# Interface edits in a minibinder against 60S ribosomal protein L22-like 1

The target is 60S ribosomal protein L22-like 1 from Amniota, a paralog of ribosomal protein L22. Its site combines exposed hydrophobic side chains with neighboring acidic residues and accessible loop backbone.

Target sequence: MAPQKDRKSKKSTWKFCLDLTHPVEDGILDSGNFEQFLKEKVKVNGKTGNLGNTVHIERLKNKITVTSEKQFSKRYLKYLTKKYLKKNNLRDWLRVVASDKETYELRYFQISQDEEGSESEE

Starting binder, 75 residues: QESLEELLRENREVRGKYSEEELEELIKNPRIREIKNMLMGDYEKQKGKKVGYSPQIMKFFLIIAIKKYKEEEAQ

Co-folded model of the target and the binder:
């Protein structure tokens, strides 16, 4: 028998959230600009700009929700988020933290507490 | 020297008080620019390196510098 593993991959819909509340309220992050970046960069069938009815990206207040009708990983969303932060000179300020199973949050670095270098894995 | 958390709190106290036009006028004040540069330099010393800045980050430091300038004037 195959090892015990998660059989939930049979979902027909994948939904993940980016919680941008703190940096947006602080004026550090432009959530509309980030939403547009995601719309342009998410690949469907190996192509960017190919969302169609497959991927829906919605911004409400300070959260962005990504809903996909095709296999879409939370880690892929983290990758795109880190790419956005780097492009916009925010990697020195914000890290991408999993706040629950379906949500990433952008949190500020704690200067004295960030000696582990966990954010250097690019 | 203020921590990032203290800077964030100060920014929240005054963020939104100034229009873009007001900020453009206030940055012309040499003392405000001096305070802004000191805040940015102090933050880089705490990080131990130079950091990237976006327009939003620059505005963040400007708003705090204006707050500190006005506190200086009130004394």
């Amino acid at each position: 028998m195959a090892p015990q593993k998660d059989r939930k991959s049979k979902k027909s819909t994948w939904k993940f959230c980016l919680d941008l509340t703190h940096p947006v309220e602080d004026g550090i992050l432009d959530s509309g600009n980030f939403e547009q970046f995601l719309k342009e960069k998410v690949k469907v069938n190996g192509k960017t700009g190919n969302l169609g009815n497959t991927v829906h990206i919605e911004r409400l207040k300070n959260k962005i929700t990504v809903t996909s009708e095709k296999q879409f990983s939370k880690r892929y969303l983290k990758y795109l988020t880190k790419k956005y932060l780097k492009k916009n000179n925010l990697r020195d300020w914000l890290r991408v933290v999993a706040s629950d199973k379906e949500t990433y949050e952008l949190r500020y670095f704690q200067i004295s507490q960030d000696e582990e270098g966990s954010e250097s894995e690019e | 020297q203020e921590s990032l958390e203290e800077l964030l709190r100060e920014n929240r106290e005054v963020r939104g008080k100034y229009s873009e036009e007001e900020l453009e006028e206030l940055i012309k004040n040499p003392r405000i620019r001096e305070i802004k540069n000191m805040l940015m330099g102090d933050y880089e010393k705490q990080k131990g390196k130079k950091v990237g800045y976006s327009p939003q980050i620059m505005k963040f430091f400007l708003i705090i510098a204006i707050k500190k300038y006005k506190e200086e004037e009130a004394q």

All complexes described here are computed models, and the binding outcomes are predictions drawn from them rather than measurements.

In the starting model, binder L4, Y43, I57, F60 and F61 surround target W93. Binder R12 and K49 form salt bridges with target D26 and D92, respectively. Every edit is made in the binder, and each candidate is compared with the parent sequence, the best design up to that point.

## Y43->L + V51->Y + I57->Y

When these edits enter the parent sequence, predicted binding declines. In the parent, binder Y43 and I57 both rest against target W93, while binder V51 meets target D92. The candidate cannot be placed reliably, but tyrosines in place of two smaller side chains may crowd this region.

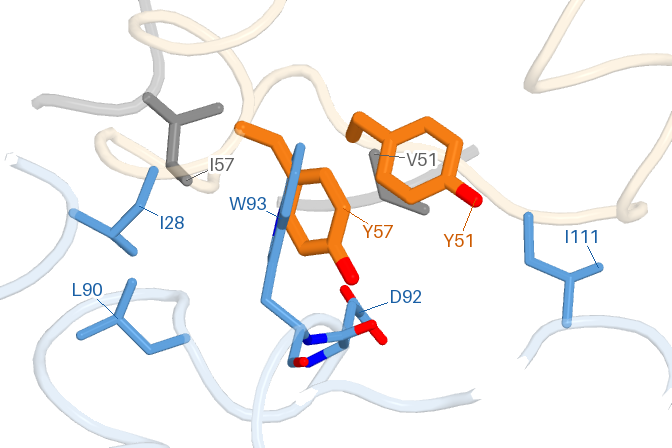
Binder I57->Y + V51->Y near target I28, L90, D92 and W93, with old side chains gray, new ones orange and target residues blue. Only one of the repeated predictions is pictured each time, with dashes for its possible hydrogen bonds; a bond that most other predictions lack is treated as absent in the text.

## L4->A + E5->D + R15->E

Modeled binding by this candidate trails that of the parent sequence. Binder L4 originally covers target W93 and Y108, binder E5 hydrogen-bonds to target Q110, and binder R15 lies against target E25 and D26. The new contacts are uncertain, although alanine offers less hydrophobic surface and glutamate could repel the acidic pair.

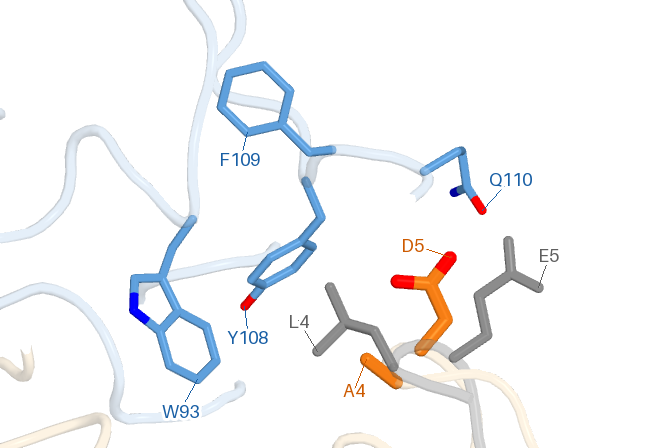
Binder L4->A + E5->D beside target W93, Y108 and Q110.

## Q46->M

With Q46->M installed, the binder is expected to be about equivalent, and the parent sequence is retained. Glutamine and methionine both only graze target I111 from helix 3, so the added hydrophobicity probably finds little to bury.

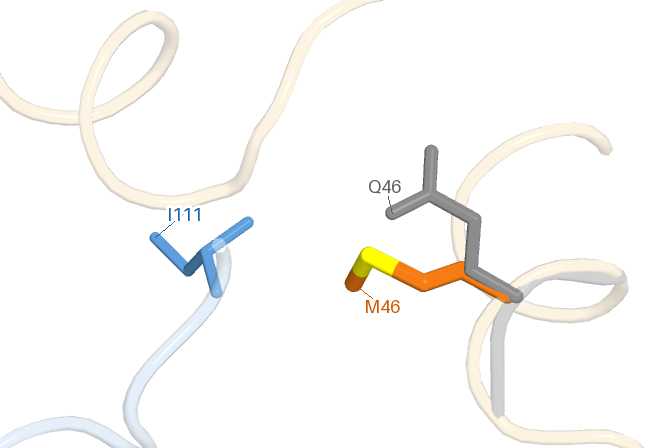
Binder Q46->M beside target I111.

## L8->E + R15->V + G52->K

If the binder undergoes these edits, its complex is predicted to form less readily. No dependable arrangement emerges. Glutamate puts a negative charge where binder L8 meets target D26 and Y108, and valine cannot supply the side-chain hydrogen bond from binder R15 to the target E25 backbone. Replacing binder G52, whose backbone bonds to target D92, may also strain its loop.

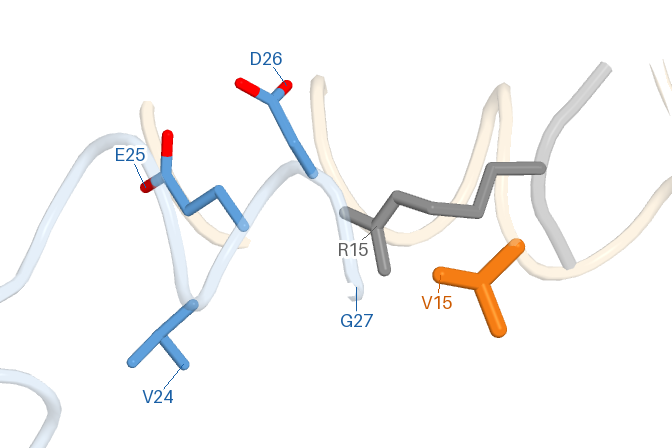
Binder R15->V near target E25 and D26.

## R12->N + K49->N + Q56->M

In comparison to the parent sequence, this candidate shows a loss of predicted affinity. Its placement is unresolved, but neutral asparagines cannot keep the salt bridges to target D26 and D92, a plausible cost. The effect of changing binder Q56, which lies against target I28, cannot be separated from theirs.

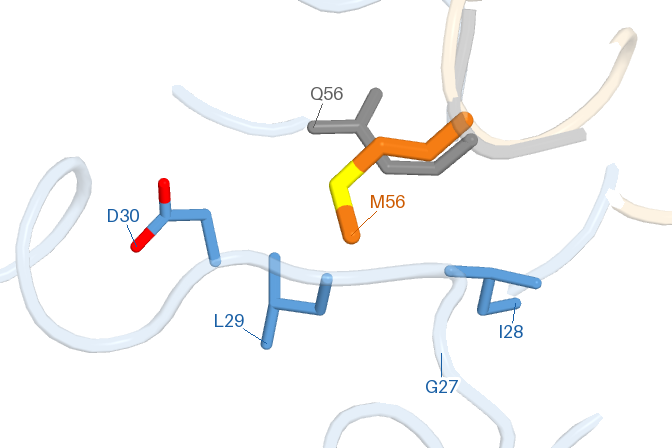
Binder Q56->M near target G27, I28 and D30.

## L8->H + R12->G + Q56->N

When this set is introduced, computed binding declines, and the model settles on no clear complex. Glycine removes the salt bridge to target D26 and may loosen binder helix 1. The other edits alter side chains that rest on target Y108 and I28.

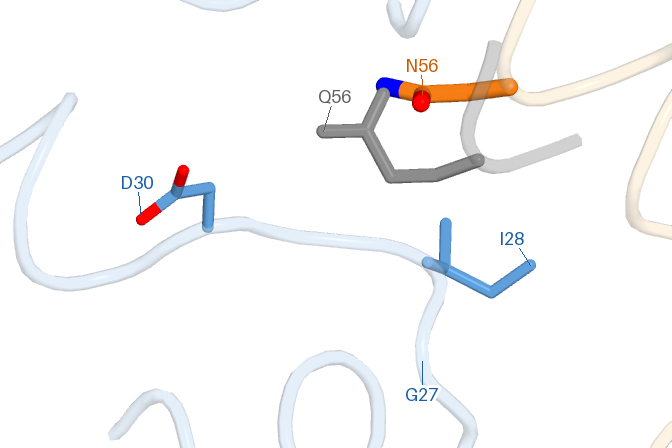
Binder Q56->N near target G27, I28 and D30.

## V51->K

Predicted binding by the V51->K candidate surpasses that of the parent sequence, and it becomes the new parent. The valine sits against target D92, whereas the lysine only brushes target N89. Neighboring binder G52 gains a backbone hydrogen bond to target N89, while binder L4 leaves target Y108 and binder K47 loses its bond to the target D92 backbone. A loop adjustment or general attraction to the acidic site may help, but the contacts do not clearly explain the gain.

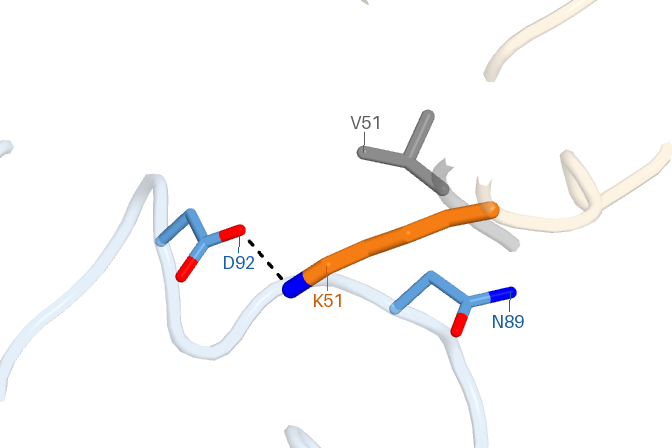
Binder V51->K near target N89 and D92.

## R15->Q + K51->L + F61->Y

With these edits installed, the binder is predicted to be far inferior. Its position on the target is uncertain. Two positive charges disappear, including the one beside target E25 and D26, and a hydroxyl is added where binder F61 meets target W93. Either change could contribute.

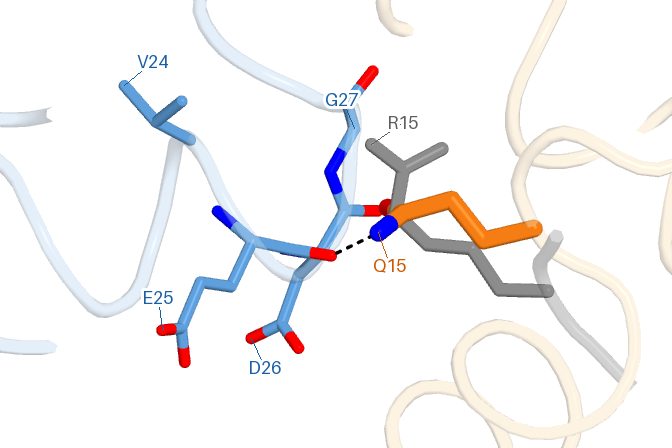
Binder R15->Q near target E25 and D26.

## L8->R + R12->K + F61->M

If the binder takes these edits, its complex is expected to form much less readily. The model gives no trustworthy new contacts. Lysine keeps the charge of binder R12 but may not reproduce its bridge to target D26. Arginine replaces a hydrophobic partner of target Y108, and methionine removes an aromatic ring beside target W93.

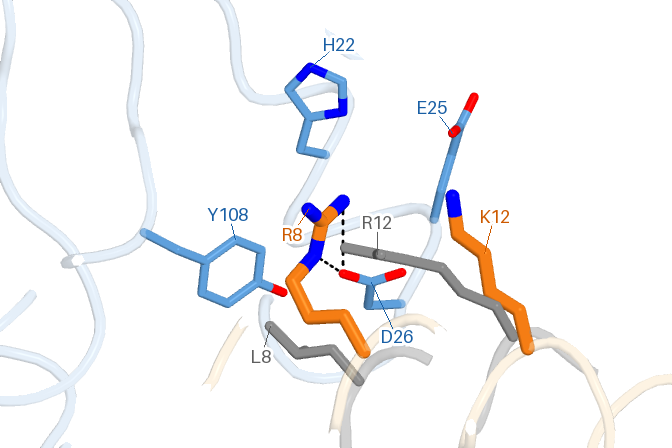
Binder L8->R + R12->K near target E25, D26 and Y108.

## Q1->T + R12->H + Y43->F

Compared with the parent sequence, this candidate shows a large loss of computed affinity and lacks a well-defined binding mode. Binder Q1 has no persistent target contact, which points toward the other edits. Short, mostly neutral histidine is probably a poor partner for target D26, while phenylalanine keeps the ring that meets target W93 but drops the hydroxyl.

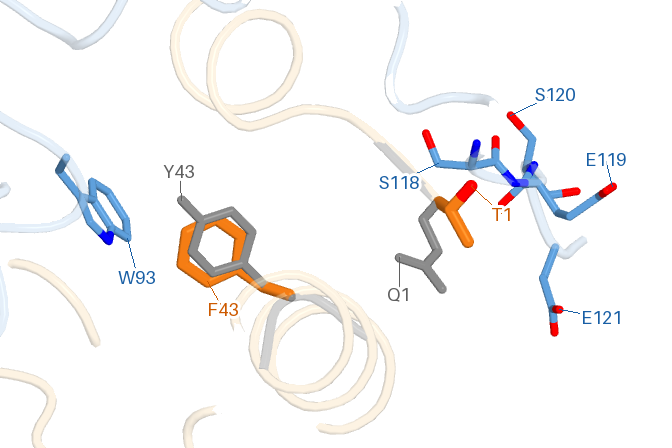
Binder Y43->F + Q1->T with target W93 and S118 through E121.

## R15->K + K51->E + F61->Y

When these edits enter the parent sequence, predicted binding declines sharply. The geometry remains undetermined. Lysine preserves the charge near target E25 and D26, but glutamate may repel target D92, and the tyrosine hydroxyl may fit poorly beside target W93.

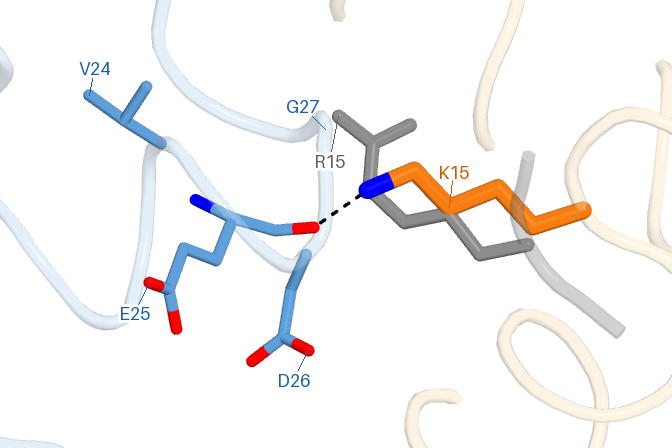
Binder R15->K near target E25 and D26.

## N11->Y + R15->K + K51->V

Modeled binding by this candidate exceeds that of the parent sequence, and all three edits carry forward. Where binder N11 only skims target D26, tyrosine lies against it and hydrogen-bonds to its backbone. Binder K15 keeps the bond to the target E25 backbone and adds a salt bridge to target D26. The restored binder V51 trades a glancing contact with target N89 for packing against target D92 and W93.

Elsewhere, contacts with target Y108 and I111 are regained, although binder L8 leaves target D26 and binder G52 loses its bond to target N89. A fuller grip on the acidic pair plausibly helps, but no edit is isolated. The result also shows that R15->K can be tolerated, despite the previous candidate's outcome.

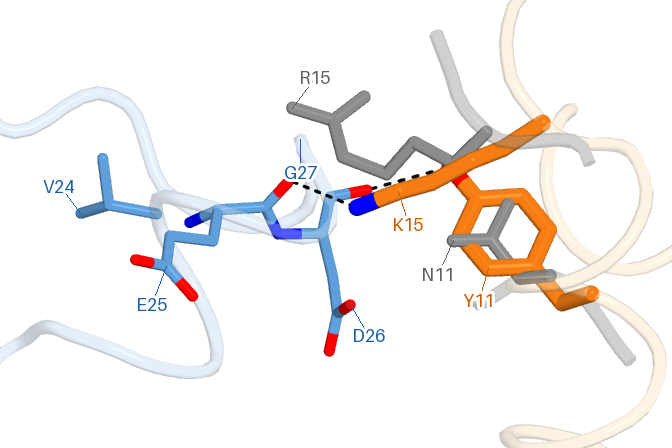
Binder R15->K + N11->Y near target E25, D26 and G27.

## K15->S + Y43->W + F61->N

With this set installed, the binder is expected to be much weaker. Serine loses the lysine's links to target E25 and D26. Tryptophan still meets target W93, but lacks the tyrosine's packing against target I111 and its hydrogen bond to the target D92 backbone. Asparagine scarcely reaches target W93, which binder F61 covers in the parent. Both polar and hydrophobic losses probably count.

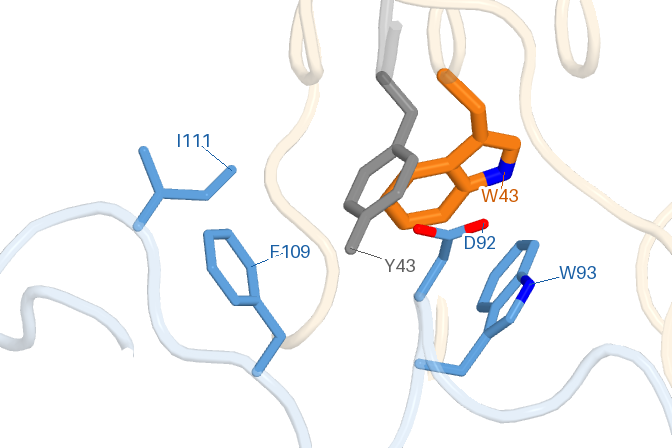
Binder Y43->W near target D92, W93 and I111.

## L23->K + K36->I + K47->M

If the binder undergoes these edits, its complex is predicted to form more readily, and the candidate becomes the parent sequence. Binder M47 keeps the lysine's contact with target I111 while giving up its hydrogen bond to the target D92 backbone. An uncharged side chain may suit that isoleucine better. Binder positions 23 and 36 make no lasting target contact before or after, though they could influence the fold. The contacts leave the source of the gain open.

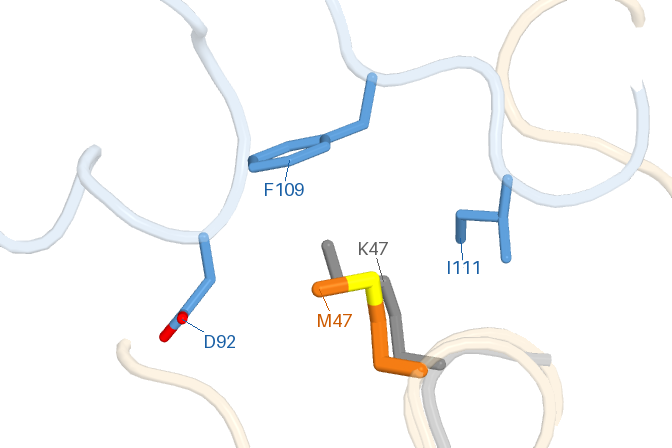
Binder K47->M near target D92, F109 and I111.

## L4->P + R12->S + I57->V

Relative to the parent sequence, this candidate shows a large loss of predicted affinity, and it sits differently on the target. Proline loses the leucine's contacts with target W93 and Y108, and serine loses the bridge to target D26. Valine still reaches target W93 but no longer target I28 or L90, which may reflect its shorter side chain or the shifted binder.

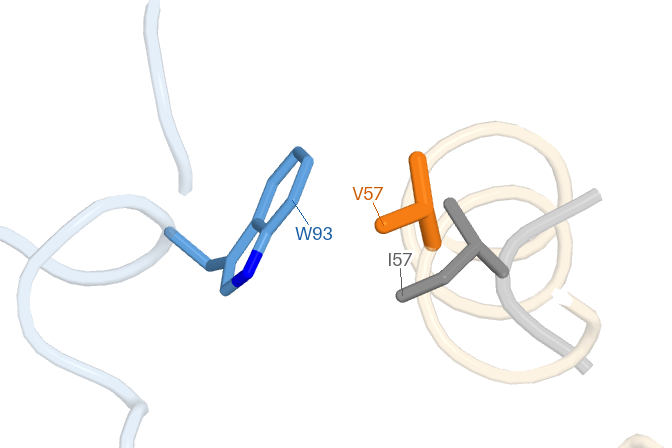
Binder I57->V beside target W93.

## E5->Q + R12->S + I57->L

When these edits are introduced, computed binding falls steeply, with no reliable placement. Binder E5 is only marginally in contact with target Q110 in the parent. Likelier causes are the missing bridge to target D26 and leucine's different branching among target I28, L90 and W93.

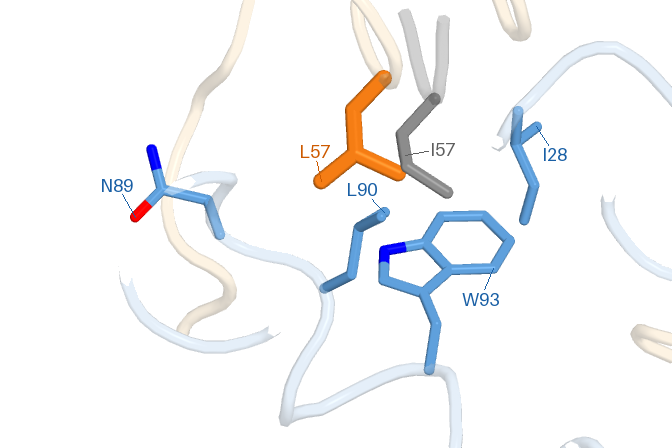
Binder I57->L near target I28, L90 and W93.

## N11->Y + R15->K + L23->K + K36->I + K47->M

The best design overall carries these five net edits, with binder position 51 back at valine. Its predicted binding is far better than that of the starting binder, and its interface is modeled with confidence.

Final sequence: QESLEELLREYREVKGKYSEEEKEELIKNPRIREIINMLMGDYEKQMGKKVGYSPQIMKFFLIIAIKKYKEEEAQ

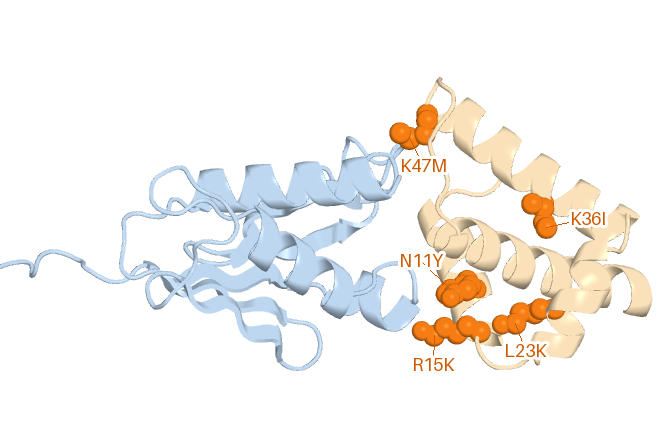
The whole final complex, with the target pale blue, the binder pale orange and side chains that differ from the start as orange spheres.

## What the predictions favor

The predictions favor a hydrophobic enclosure for target W93, built from binder L4, Y43, V51, Y53, I57 and F61. Binder I57 and F60 extend it to target I28, binder L4 and L8 to target Y108, and binder Y43 and M47 to target I111.

Target E25 and D26 are best served by positive charges and backbone hydrogen bonds, supplied by binder R12, K15 and Y11. Along the target loop from N89 to W93, the favored design pairs binder K49 with target D92 and forms hydrogen bonds through the binder Y43 side chain and the G52 and Y53 backbones. Binder position 51 accommodates valine or lysine, depending on context.

The predictions argue against placing acidic side chains near the target's acidic residues, removing salt bridges, or reshaping the cluster around target W93. Every candidate that replaces binder L4, L8, R12, Y43, I57 or F61 has weaker predicted binding, even with conservative replacements. Those edits always come in combination, so these residues are prudent to keep, although none is shown to be individually essential.